# Side chain changes in a minibinder against a flavin reductase like protein

The surface this binder covers is a patchwork of strands, helices and loops. Small and aromatic side chains line the strands, while lysines and arginines project from the neighboring helices and loops. It belongs to a flavin reductase like domain-containing protein from Actinomycetes, and the binder is a helical miniprotein of 71 residues.

Target sequence: MTIDNDYFDLSGPDGLKAVFRNHATGIALVTAADGDLNPIGFTASSVTSLGSTPPLISLNISQGASSYPHVSTGKLVAVHTLDAQLLSLAQKLAGPKEDRFLGDDFEIGPESVPIFTEASSVMMARVINKIEVESNAVVILALESAHVTRSCEQPLVYFQRGYHTIGDRLQDNF

Starting binder sequence: GEVTLEEFRQYLKDNAERIAEELGLHPEAILSFAEDDEELEAFFKSATEEEGAKTFEEYEDFVLDNFFLWQ

All structures here, and the effect of every change, are computed rather than measured. Each variant alters one binder residue in the parent sequence, meaning the best design up to that point.

1. Is L69H predicted to strengthen the binder's hold on the target? Prediction: no, binding gets weaker. In helix 4, L69 rests against target N60 and I61 and makes a backbone hydrogen bond with target S62. Histidine keeps the bond but gives up the packing, and binder F68 loses touch with target T43. The rigid, polar ring probably fits this strand less well.

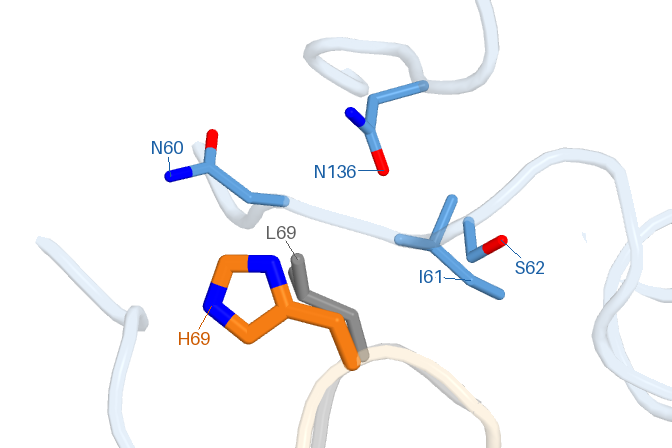
L69H near target N60, I61 and S62, with the old side chain in gray, the new one in orange and target residues in blue. Dashes in these pictures mark polar contacts in a single prediction; the description keeps to bonds found in a majority of the models.

2. Does the L23A variant lose predicted affinity? Prediction: no, it gains affinity. This helix 1 position keeps its backbone hydrogen bond to target Y158, and the gains appear in helix 4: binder D61 forms a salt bridge with target R161, F67 meets target A94, and F68 reaches target S45. Alanine may let that helix settle differently. L23A enters the parent sequence.

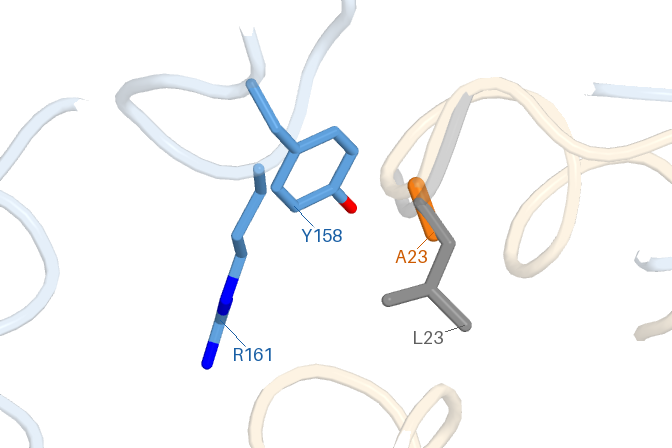
L23A beside target Y158 and R161.

3. Does modelled binding get worse or better with F67R? Prediction: much worse, most likely. F67, in helix 4, lies against target A94, and with arginine the binder has no reliable placement on the target. Alanine's methyl group suits a nonpolar ring and presumably offers little to a charged side chain.

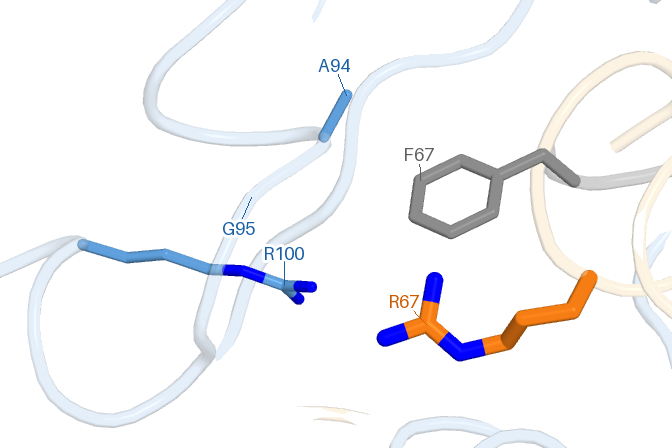
F67R with target A94, G95 and R100.

4. What should we expect A23I to do to binding, if anything? Prediction: probably nothing. Isoleucine retains the backbone bond to target Y158 and adds contact with target R161. Meanwhile, binder D61 loses its salt bridge to that arginine, and binder A29 and F67 leave target G95 and A94, respectively. Gains and losses may cancel, and alanine stays.

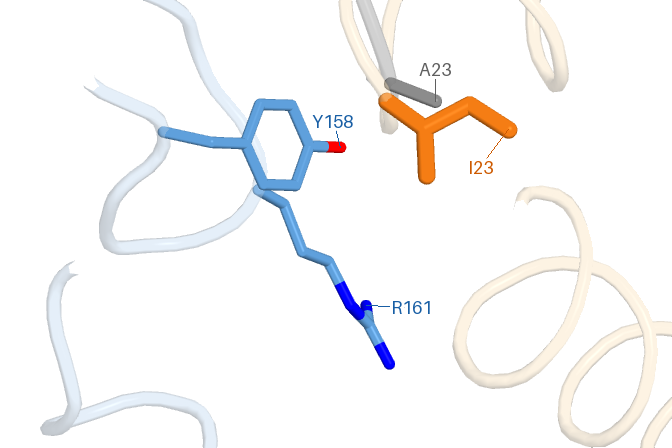
A23I next to target Y158 and R161.

5. True or false: the F68L variant is predicted to bind less tightly than the parent sequence. Prediction: true, far less tightly. From helix 4, F68 spans the target strand residues T43, S45 and Y158. Leucine yields no convincing bound arrangement. Since it is also hydrophobic, the size and flat shape of the ring seem to matter.

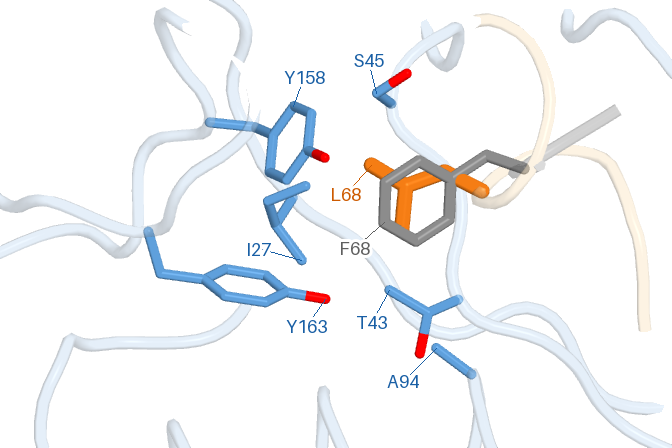
F68L among target T43, S45, A94 and Y158.

6. Does A23M strengthen the computed interaction? Prediction: no, binding stays roughly where it was. Methionine preserves the backbone bond to target Y158, but the binder sheds the same contacts with target A94, G95 and R161 as it does with isoleucine. The contacts do not explain why this costs so little. The parent sequence keeps alanine.

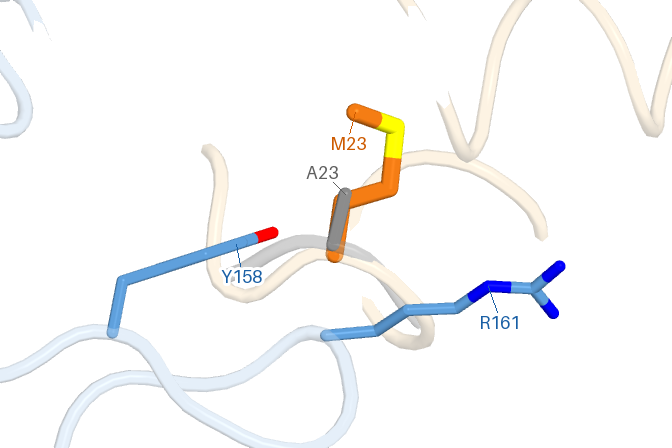
A23M alongside target Y158 and R161.

7. Is the L64H variant expected to lose affinity? Prediction: yes, a great deal. L64, in helix 4, leans on target R161, and histidine does too, so the contacts alone leave the drop unexplained. One possibility is that leucine suits the hydrocarbon stretch of the arginine better than a polar ring does.

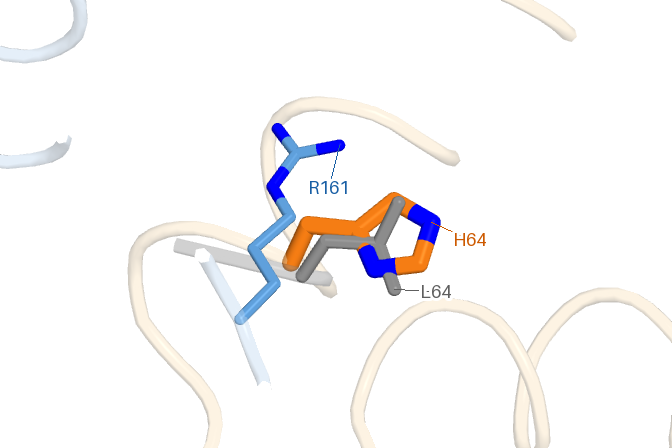
L64H and target R161.

8. Is predicted binding worse or better with F68R? Prediction: far worse, most likely. Where the parent sequence sets a ring against target T43, S45 and Y158, this variant cannot be positioned with any certainty. Arginine is large and has a flat tip, but burying its charge here is probably costly.

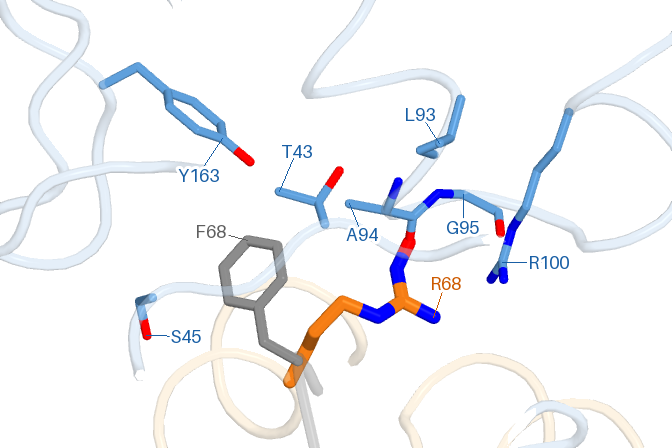
F68R with target T43, S45, A94 and R100.

9. What, if anything, is S46V expected to do to binding strength? Prediction: probably increase it. Binder S46, in helix 3, only grazes target S135, whereas valine sits against it, suggesting that the branched side chain fills spare room. Elsewhere, binder H26 gains contact with target G95 and P96 as binder A29 leaves G95, and binder E28 comes near the similarly charged target D99. S46V is carried forward.

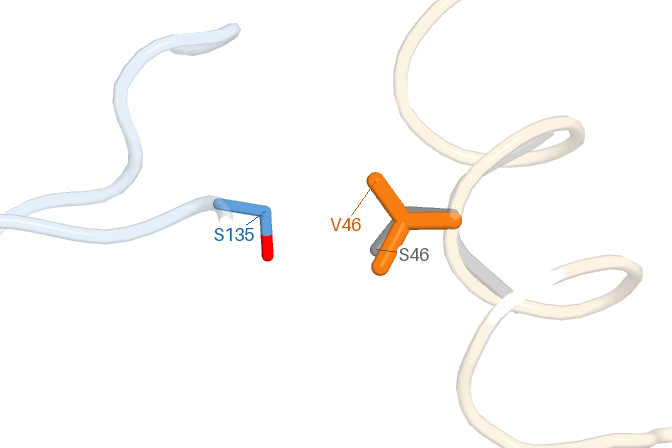
S46V beside target S135.

10. True or false: modelled binding is looser with A23H than with the parent sequence. Prediction: true, much looser. Histidine touches target R161 but loses the backbone hydrogen bond to target Y158, and binder H26 parts from target G95. Leucine, alanine, isoleucine and methionine all keep that bond, which makes its loss a plausible cause.

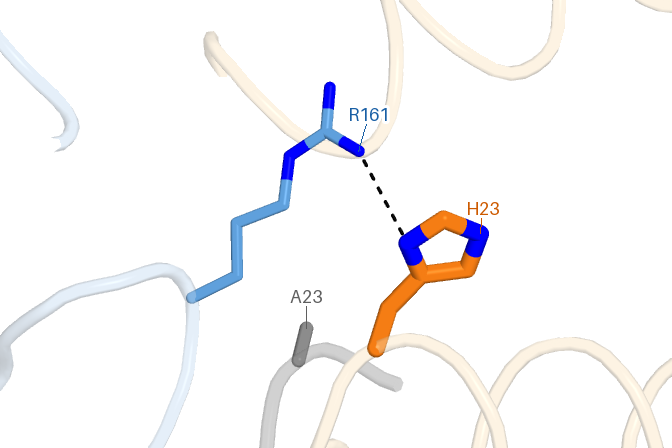
A23H near target R161, with the old binder laid onto the new pose.

11. Does E39V tighten the binder's predicted grip? Prediction: yes, it strengthens binding. E39, in helix 3, touches target A65, hydrogen bonds to the backbone of target S66 and forms a salt bridge with target K97. Valine simply nestles against S66. However, binder D36 now pairs with K97, F68 adds contact with target A94, and L69 packs against target S62. These gains may outweigh the lost polar contacts, and E39V joins the parent sequence.

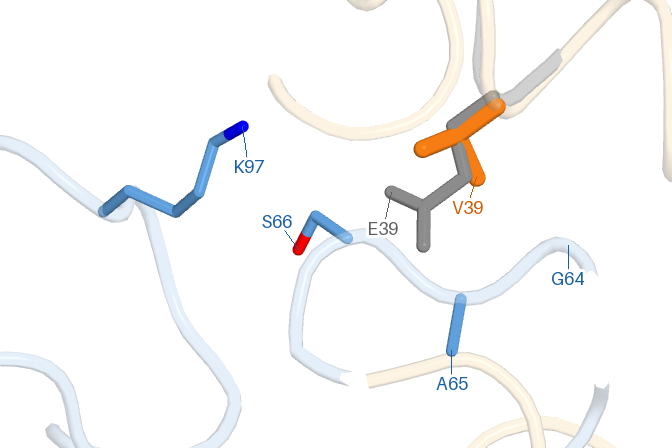
E39V with target G64, A65, S66 and K97.

12. Does the F68N variant give up computed affinity? Prediction: yes, the loss is large. F68 now touches target T43, S45, A94 and Y158, and with asparagine no dependable complex emerges. A short, polar amide probably cannot cover the same area.

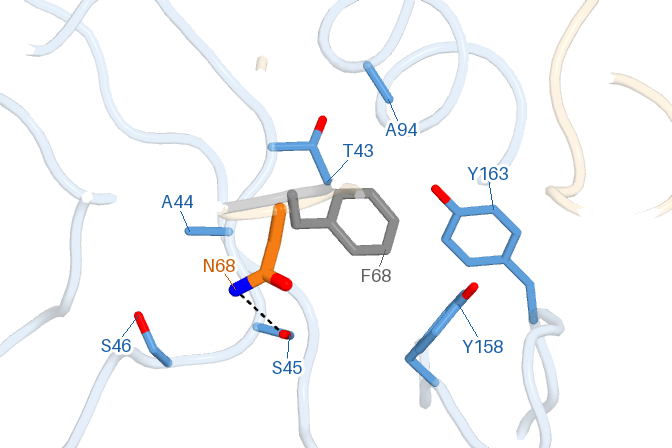
F68N amid target T43, S45, A94 and Y158.

13. Should we expect worse or better binding from Q71M? Prediction: worse, most likely. The binder's terminal glutamine lies against target F42 and hydrogen bonds to target R100. Methionine keeps the F42 contact and adds target A94, but loses the R100 bond and a backbone-to-backbone bond with target S67. Binder H26 also lets go of target G95 and P96. The extra nonpolar contact apparently does not repay these losses.

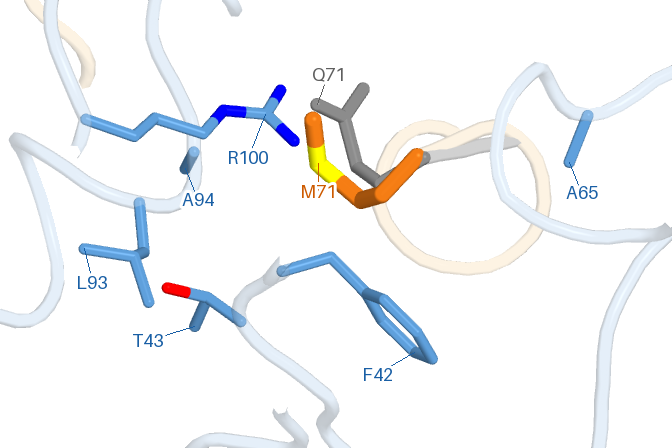
Q71M near target F42, A94 and R100.

14. What effect, if any, does L69E have on predicted binding? Prediction: probably none. Glutamate stops packing against target I61 and S62, but still touches target N60 and keeps the backbone bond with S62. Histidine at this position loses N60, so that contact may matter, although the two variants come from different parent sequences. Leucine stays.

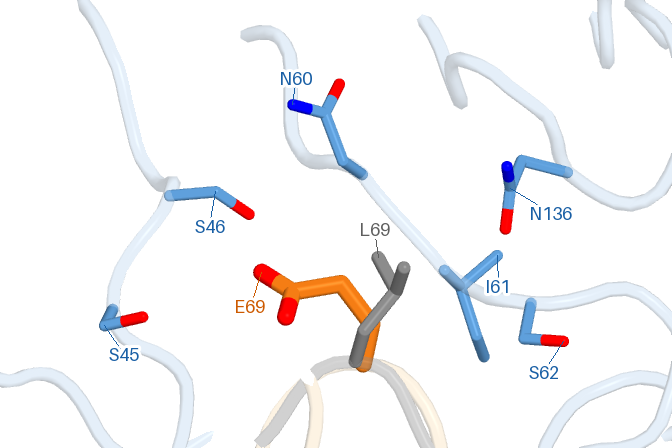
L69E beside target N60, I61 and S62.

15. True or false: the W70T variant is expected to bind less tightly than the parent sequence. Prediction: true, by a wide margin. At the end of helix 4, W70 covers target S62 and G64. With threonine, the binder's position on the target becomes uncertain. Glycine leaves the backbone exposed, and a broad ring can probably lie across it as a short side chain cannot.

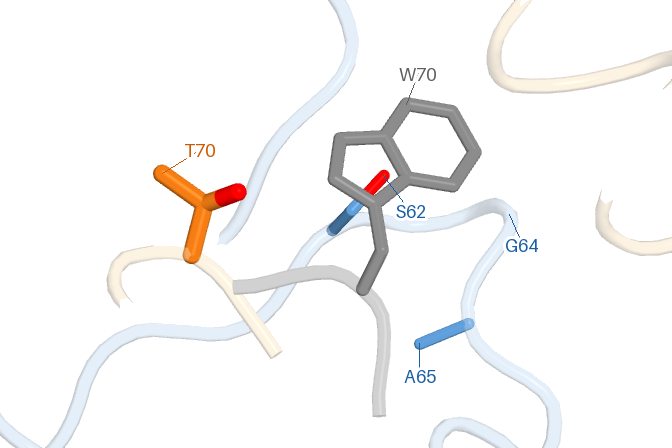
W70T with target S62, G64 and A65, the variant laid onto the earlier design's pose.

16. Does W70S strengthen the modelled hold on the target? Prediction: no, binding gets much weaker. Serine removes the ring that covers target S62 and G64, and no trustworthy binding mode remains. As with threonine, a small side chain with a hydroxyl appears to be a poor substitute for tryptophan's surface.

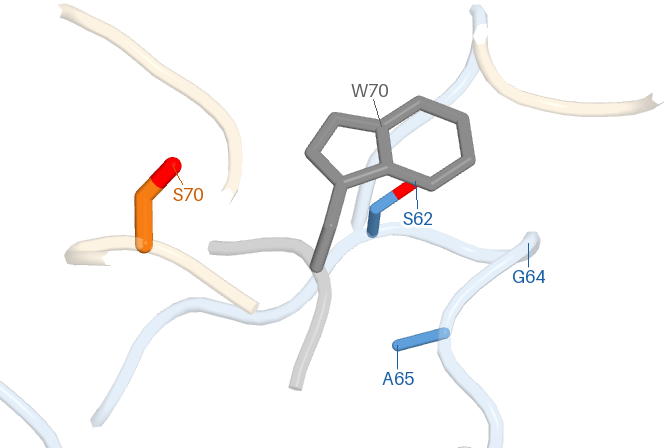
W70S with target S62, G64 and A65, the variant overlaid on the earlier design's pose.

The best design in the series combines L23A, E39V and S46V. It is predicted to bind far better than the starting sequence, and its interface is modelled with confidence.

Final binder sequence: GEVTLEEFRQYLKDNAERIAEEAGLHPEAILSFAEDDEVLEAFFKVATEEEGAKTFEEYEDFVLDNFFLWQ

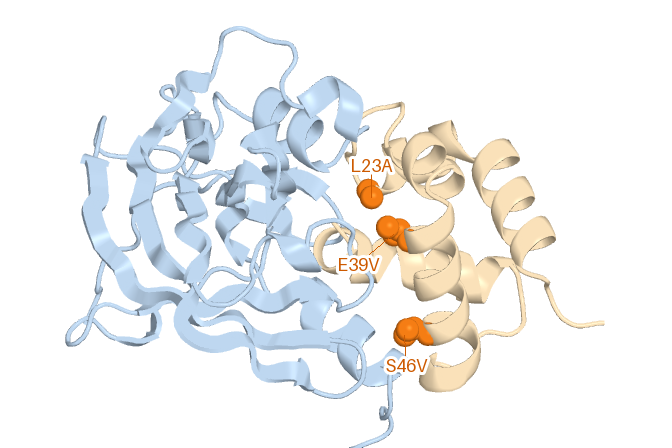
The whole final complex, with the target in pale blue, the binder in pale orange and the side chains changed by L23A, E39V and S46V as orange spheres.

What does this target want from a binder? The predictions favor an interface carried by large nonpolar side chains on helix 4: L64 against target R161, F67 against target A94, F68 across target T43, S45, A94 and Y158, and W70 over target S62 and G64. Every polar or charged replacement tried at these positions fares much worse, and even leucine cannot stand in for F68. Binder position 69 accepts leucine or glutamate more readily than histidine, while position 71 favors a hydrogen-bonding glutamine over methionine.

Around this core, the predictions favor valine at binder positions 39 and 46, against the target's loop serines. Binder position 23 does well with alanine and tolerates isoleucine or methionine, but leucine and especially histidine are best avoided. Acidic binder residues E22, D36, E51, D61 and D65 pair with the target's lysines and arginines in the final model, though no variant tests them. As E39V suggests, a salt bridge can be worth trading for packing when another residue can take over its partner.